Q: The target is large ribosomal subunit protein eL30 from Euryarchaeota: MQIDLDKSLRSVMRTGKVLVGTRQAIKASKRGVAKLVIVASNCPGEVKKQIKESNVPVYEFPGMSVDLGPMCGKPFIVSALTILDAGESDIMALARGVQSA

The starting nanobody is: QVQLVESGGALVQPGGSLRLSCAASGFTFGIAFMRWYRQAPGKEREWVAGIIRRTGMTSYEDSVKGRFTISRDDARNTVYLQMNSLKPEDTAVYYCAAYVPDPDRPGYLTKYWGQGTQVTVSS

Predicted complex (target, then binder):
Amino acid sequence: MQIDLDKSLRSVMRTGKVLVGTRQAIKASKRGVAKLVIVASNCPGEVKKQIKESNVPVYEFPGMSVDLGPMCGKPFIVSALTILDAGESDIMALARGVQSA
Amino acid sequence: QVQLVESGGALVQPGGSLRLSCAASGFTFGIAFMRWYRQAPGKEREWVAGIIRRTGMTSYEDSVKGRFTISRDDARNTVYLQMNSLKPEDTAVYYCAAYVPDPDRPGYLTKYWGQGTQVTVSS
């Protein structure tokens, strides 16, 4: 991992455009506007499958939804996070890592 | 009741080292994510370092990378911040924060803060 995920998420939440939740991730992926989806390790497999079928890079965050929520500055669990615009964040480096695997 | 207790703050000379501890107690479900913050006089509280308990994944603010190390001791429910090569600009009250699942609101977490521990770096 070349980036500091906690720092990068804090930056994209402040300066970019981000959707929160699995329903929004699937919808944005099917509409072709999602540039990267980050999923928690306990995100349902069917959700990950639908997003990957839309040819959107998916980064599988090794922590659970209870970890990802606070990293996004949310007081609730987050299973999926959709990047529409990275803003000032280096978060899109995760998309290159997924594509090269 | 969830409690976070920081300790280890002291007065040290530039170039010195300190180890801060944050002991957590009073929770029913494990702590998901812990962070260290600091607040210097006249500044807003800023994030310093974080650790995900389940994976051990760590993260650091740029100005402390290579000097500070966050670690955990799961048996004692304690998170540490080892601070090396301390500089005057590291002077601050250091706070531990944790996110704990809220038993009254499924899917939500409550953020808890410790009382803070003072670190002063001066000659």
């Amino acid at each position: 991992m070349q980036i500091d995920l906690d720092k990068s998420l804090r930056s994209v939440m402040r300066t970019g455009k981000v959707l929160v939740g699995t329903r929004q991730a699937i919808k944005a992926s099917k509409r072709g506007v999602a540039k990267l989806v980050i999923v928690a390790s306990n995100c349902p497999g069917e959700v990950k499958k639908q997003i990957k079928e839309s040819n959107v890079p998916v980064y599988e965050f090794p922590g659970m939804s209870v970890d990802l929520g606070p990293m996004c500055g949310k007081p609730f669990i987050v299973s999926a996070l959709t990047i529409l615009d990275a803003g000032e964040s280096d978060i899109m480096a995760l998309a290159r890592g997924v594509q090269s695997a | 009741q969830v409690q976070l207790v920081e300790s280890g703050g002291a007065l040290v000379q530039p170039g010195g080292s300190l180890r801060l501890s944050c002991a957590a107690s009073g929770f029913t479900f494990g702590i998901a994510f812990m962070r260290w913050y600091r607040q210097a006089p006249g500044k807003e509280r800023e994030w310093v370092a974080g650790i995900i308990r389940r994976t051990g994944m760590t993260s650091y603010e740029d100005s402390v990378k290579g000097r500070f190390t966050i670690s955990r001791d799961d048996a004692r429910n304690t998170v540490y911040l080892q601070m090396n090569s301390l500089k005057p600009e590291d002077t601050a009250v250091y706070y531990c924060a944790a996110y704990v699942p809220d038993p009254d609101r499924p899917g939500y977490l409550t953020k808890y803060w410790g009382q803070g521990t003072q670190v002063t770096v001066s000659s």

A: All structures and binding effects discussed here are computed predictions, not experimental measurements.

Q: The first step is p.Ile52Asn, in the binder's CDR2, where isoleucine rests against target Phe61 and Asp67. Is predicted binding worse or better?

A: Far worse. The variant cannot be placed reliably on the target. A polar amide is probably a poor replacement for hydrocarbon beside Phe61. The starting design remains the template, the best design so far, on which each substitution is made.

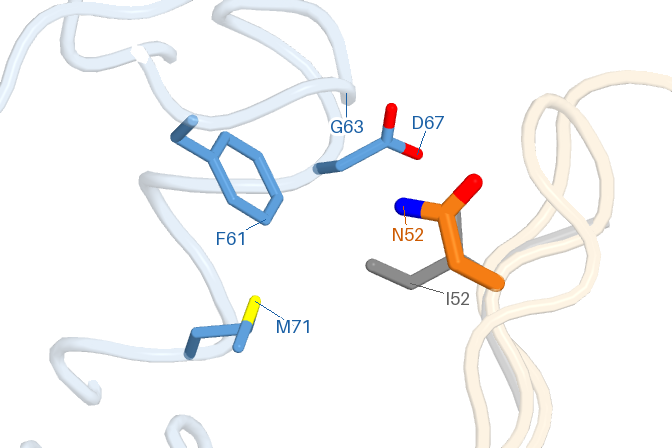
p.Ile52Asn laid onto the template's pose near target Phe61, Asp67 and Met71, with the old side chain gray, the new one orange and target residues blue. Throughout, dashed lines are the polar contacts of just the one model drawn; the text follows the consensus of the predictions, so the two can differ.

Q: Arg35 in CDR1 forms a salt bridge with target Asp6 and a hydrogen bond to Pro70's backbone, but lies near the target's positive Arg10. Which direction does modelled binding move with p.Arg35Trp?

A: Sharply downward, with no dependable binding geometry. Losing the salt bridge and adding a bulky ring likely outweigh any relief from charge repulsion.

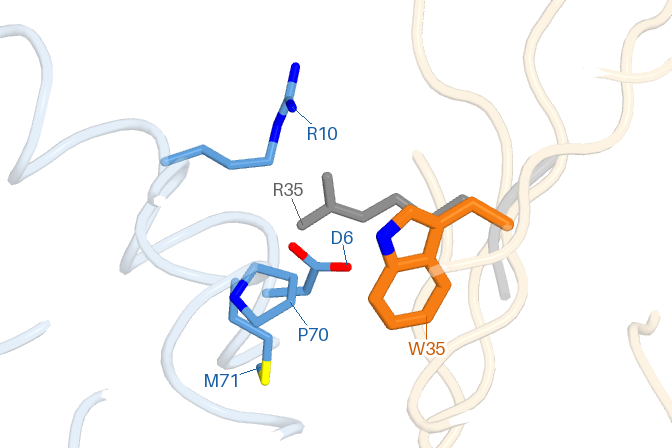
p.Arg35Trp laid onto the template's pose near target Asp6, Arg10, Pro70 and Met71.

Q: Thr55 in CDR2 only grazes target Pro62 and Gly63. Would swapping the template for p.Thr55Ser improve our hit?

A: No, it is a predicted setback, and the pose is uncertain. Serine keeps the hydroxyl, so threonine's methyl may matter, though such light contact explains little.

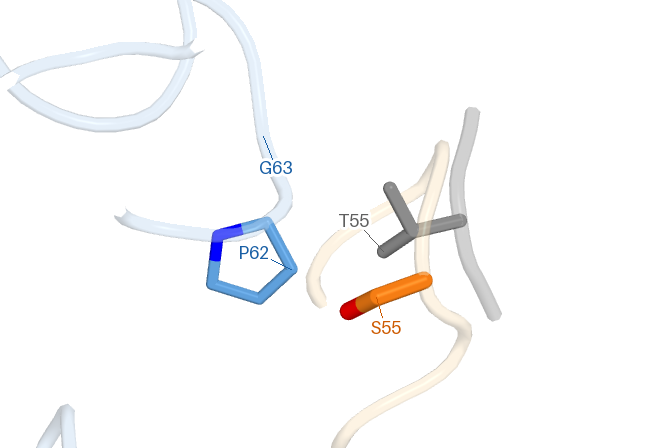
p.Thr55Ser beside target Pro62 and Gly63.

Q: Ser59 in CDR2 hydrogen-bonds to target Asp6. How does p.Ser59Arg change predicted affinity?

A: It probably lowers it. No clear pose emerges, but arginine may be unable to reproduce a small hydroxyl's close polar contact, despite the acidic partner.

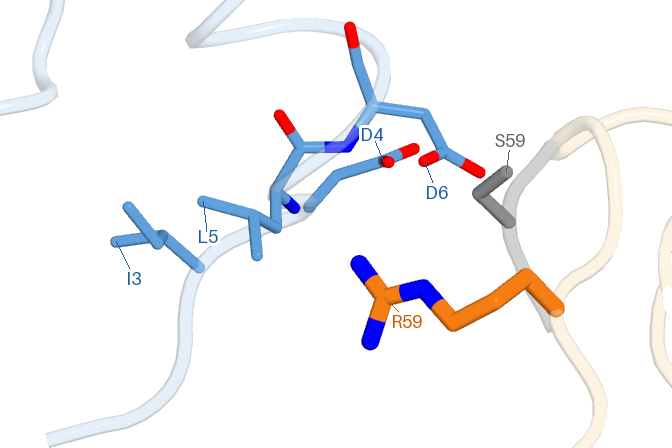
p.Ser59Arg beside target Ile3, Asp4, Leu5 and Asp6.

Q: Tyr108 in CDR3 lies against target Phe76. Is binding expected to be worse or better with p.Tyr108Asp?

A: Worse, with the placement unresolved. A short, charged side chain presumably offers Phe76 less than an aromatic ring does.

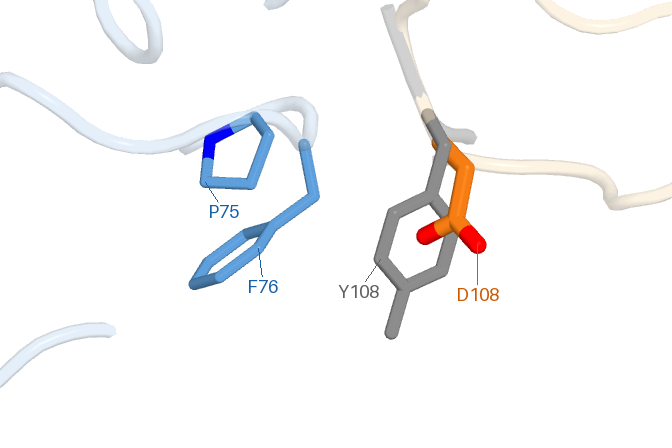
p.Tyr108Asp near target Pro75 and Phe76.

Q: Which direction does binding move when p.Tyr108Lys replaces that same ring beside Phe76?

A: Downward in the prediction, again without a reliable pose. Both charges do worse, which suggests that the ring's nonpolar surface is what counts.

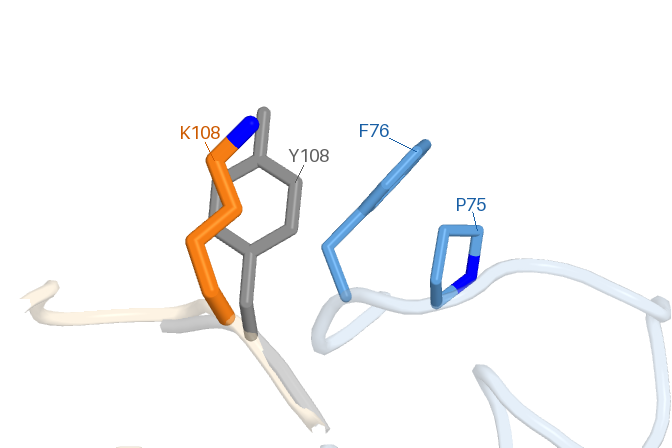
p.Tyr108Lys near target Pro75 and Phe76.

Q: Would p.Ser59Asn, which puts an amide in place of the hydroxyl bonded to target Asp6, improve on the template?

A: No, it is a large predicted setback, and the complex is poorly defined. Asparagine can form hydrogen bonds, but perhaps not with the geometry needed here. It fares worse than the larger arginine, so size alone is no explanation.

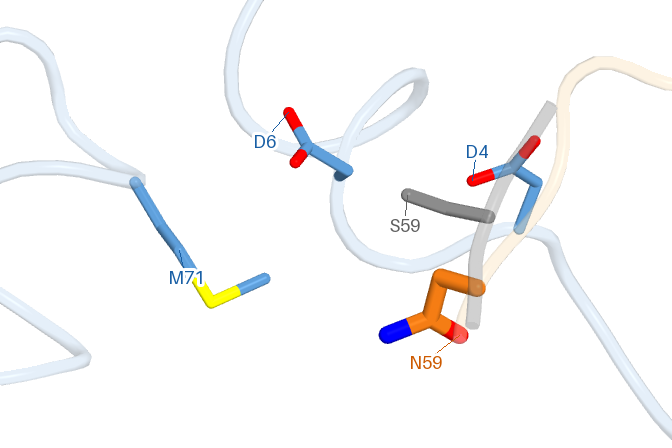
p.Ser59Asn with target Asp4, Asp6 and Met71.

Q: Back at binder Thr55, lightly touching target Pro62 and Gly63, how does p.Thr55Gln change affinity?

A: It is expected to lower it. The new contacts are uncertain, but together with the serine result, this hints that threonine's compact, branched shape suits this target loop.

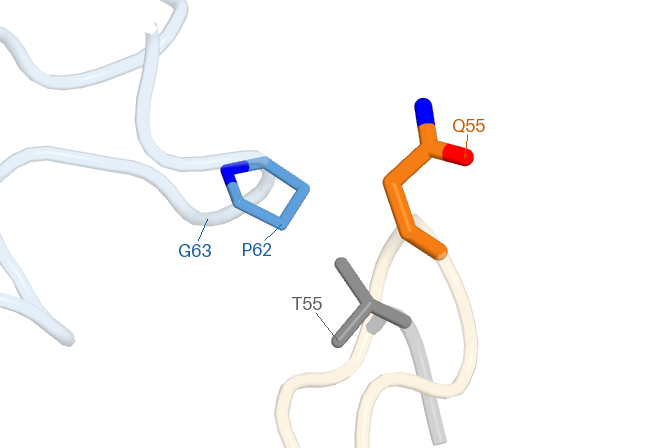
p.Thr55Gln beside target Pro62 and Gly63.

Q: Leu109 in CDR3 nestles among target Val66, Pro70 and Phe76, and its backbone hydrogen-bonds to that of Pro75. Is computed binding worse or better with p.Leu109Ala?

A: Far worse, and no convincing pose remains. Alanine has the same backbone groups but is probably too short to fill this hydrophobic patch.

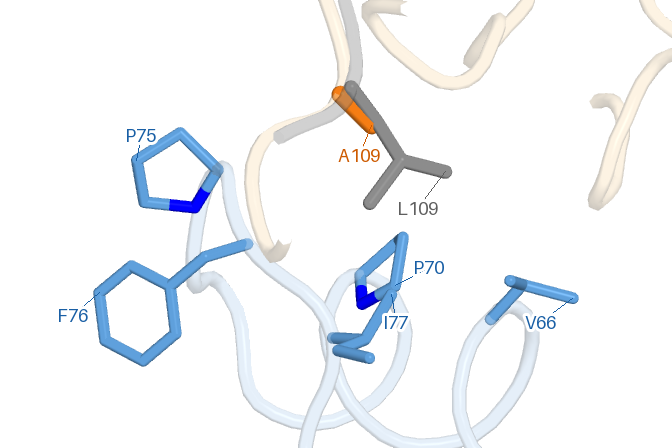
p.Leu109Ala among target Val66, Pro70, Pro75, Phe76 and Ile77.

Q: Tyr99 in CDR3 leans on target Pro70. Which direction does predicted binding move with p.Tyr99His?

A: Upward, and this variant becomes the template. Histidine still touches Pro70. Its smaller ring may fit more comfortably, but the unchanged contact does not explain the gain.

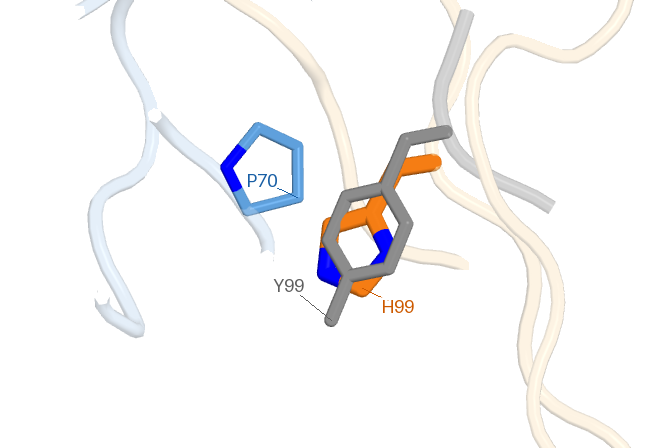
p.Tyr99His next to target Pro70.

Q: Arg54 in CDR2 lies along target Met64 and forms a salt bridge with Asp67. Would adding p.Arg54Leu improve the new template?

A: No, the prediction is a setback. Leucine keeps the Met64 contact, and binder Trp47 gains one with target Asp6, but the salt bridge disappears. That charge pair is the likely cost.

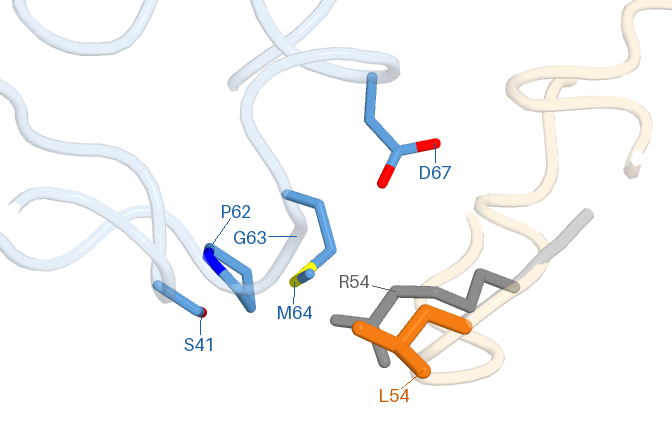
p.Arg54Leu near target Pro62, Gly63, Met64 and Asp67.

Q: Ala32 in CDR1 touches target Val66. How does p.Ala32Leu change modelled affinity?

A: It probably lowers it greatly, leaving no trustworthy pose. Leucine suits valine chemically, so a lack of room against this target helix is the likelier problem.

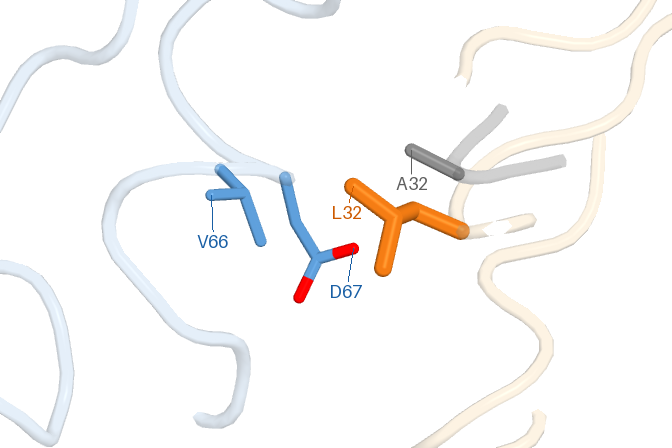
p.Ala32Leu facing target Val66 and Asp67.

Q: Is binding worse or better with p.Ala32Arg at that same Val66 contact?

A: It is predicted to be far worse, with the binder's position again in doubt. Target Asp67 is nearby, but any attraction apparently cannot offset a long, charged chain where a methyl fits.

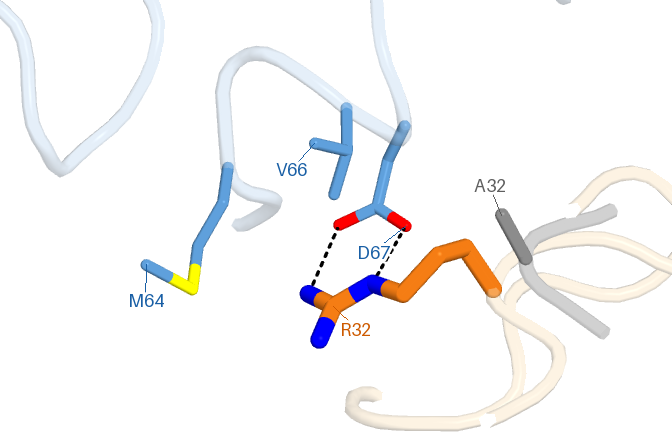
p.Ala32Arg facing target Met64, Val66 and Asp67.

Q: In this template, Ser59 both touches and hydrogen-bonds to target Asp6. Which direction does computed binding move with p.Ser59Thr?

A: Steeply downward, with no settled pose. The hydroxyl survives, so the added methyl may crowd the site or turn that hydroxyl away.

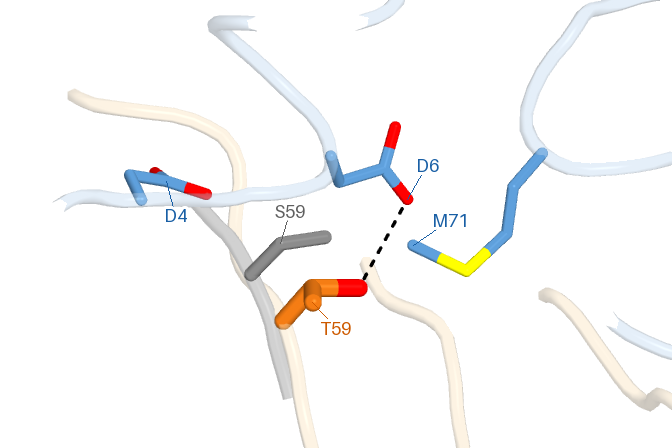
p.Ser59Thr with target Asp4, Asp6 and Met71.

Q: Met57 in CDR2 covers target Phe61 and Pro62. Would swapping the template for p.Met57Pro improve our hit?

A: No, it is a major predicted setback, and the docking is unclear. Proline lacks methionine's reach and restricts the backbone, which could distort CDR2.

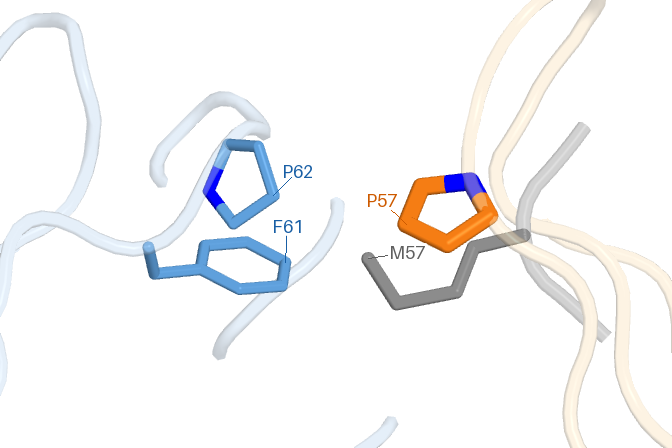
p.Met57Pro beside target Phe61 and Pro62.

Q: How does p.Met57Tyr, replacing the same methionine over Phe61 and Pro62, change affinity?

A: It is predicted to raise it greatly, and Tyr57 joins His99 in the template. Tyrosine keeps the Pro62 contact, trades Phe61 for target Leu5, and hydrogen-bonds to Leu5's backbone. A rigid ring with a polar tip plausibly ties these two parts of the target together.

Neighboring contacts shift too. Binder Arg35 gains a hydrogen bond to the backbone of target Met71, while binder Trp47 and Ile52 gain contacts with target Asp6 and Gly63, respectively. Binder Ser59 loses its hydrogen bond to Asp6, so that particular bond seems dispensable here.

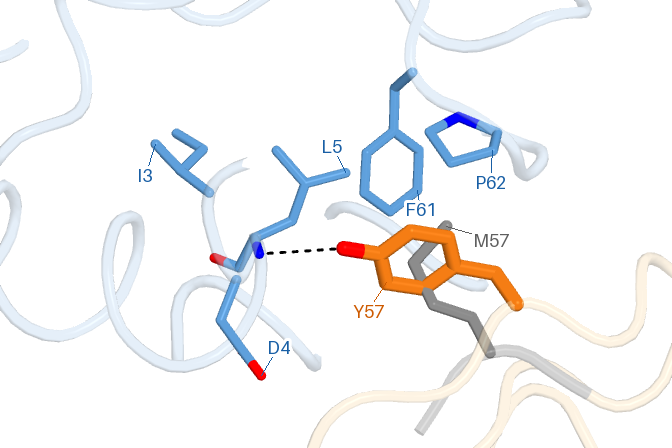
p.Met57Tyr among target Ile3, Asp4, Leu5, Phe61 and Pro62.

Q: Gly107 in CDR3 shares a backbone hydrogen bond with target Ile77. Is modelled binding worse or better with p.Gly107Trp?

A: Worse. The bond persists, and both tryptophan and binder Leu109 now touch Ile77, but binder Tyr108 shifts from target Phe76 to Pro75. Losing that aromatic contact, or glycine's flexibility, may cost more than the new contacts repay.

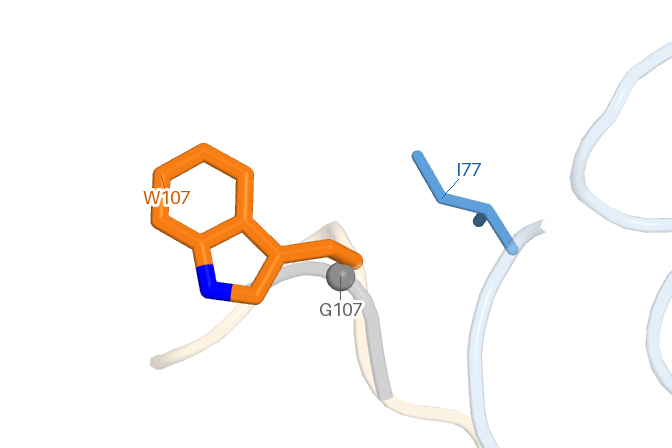
p.Gly107Trp next to target Ile77.

Q: Which direction does predicted binding move with p.Ala32Val, where the binder's alanine meets target Val66?

A: Downward, so the template stands. Valine still touches Val66 and costs less than leucine or arginine, consistent with a tight space that penalizes bulk.

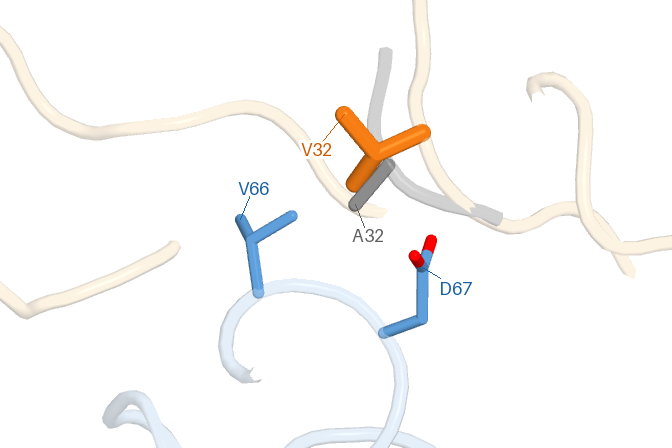
p.Ala32Val facing target Val66 and Asp67.

Q: Which design ranks highest overall?

A: The one carrying p.Met57Tyr and p.Tyr99His. It has a confidently modelled interface and is predicted to bind far better than the starting design.

Its sequence is: QVQLVESGGALVQPGGSLRLSCAASGFTFGIAFMRWYRQAPGKEREWVAGIIRRTGYTSYEDSVKGRFTISRDDARNTVYLQMNSLKPEDTAVYYCAAHVPDPDRPGYLTKYWGQGTQVTVSS

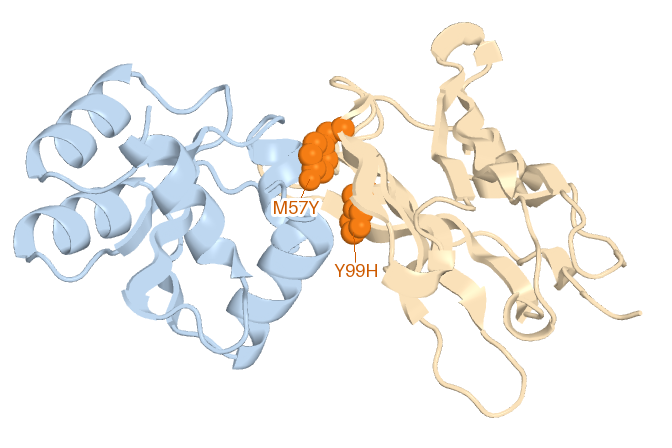
The whole final complex, with the target pale blue, the binder pale orange, and binder Tyr57 and His99 as orange spheres.

Q: What does this target want from a binder?

A: The predictions favor nonpolar cover for two patches: binder Ile52 over target Phe61 and Met71, and binder Leu109 among target Val66, Pro70 and Phe76. Rings do well around them, with binder Tyr108 on Phe76, His99 on Pro70, and Tyr57 spanning target Leu5 and Pro62.

They also favor arginines at binder positions 35 and 54, paired with target Asp6 and Asp67. Framework Trp47, Tyr60 and Asp62 contact the target's N-terminal region, though no step tests them.

Elsewhere, the preferred binder side chains are compact: Ala32 against target Val66, Thr55 bonding to the backbone of target Pro62, Ser59 now bonding to target Asp4, and Gly107 pairing with target Ile77. The predictions argue against enlarging those residues, trimming Thr55 or Leu109, removing either arginine's salt bridge, or introducing a polar amide at 52, proline at 57 or a charge at 108.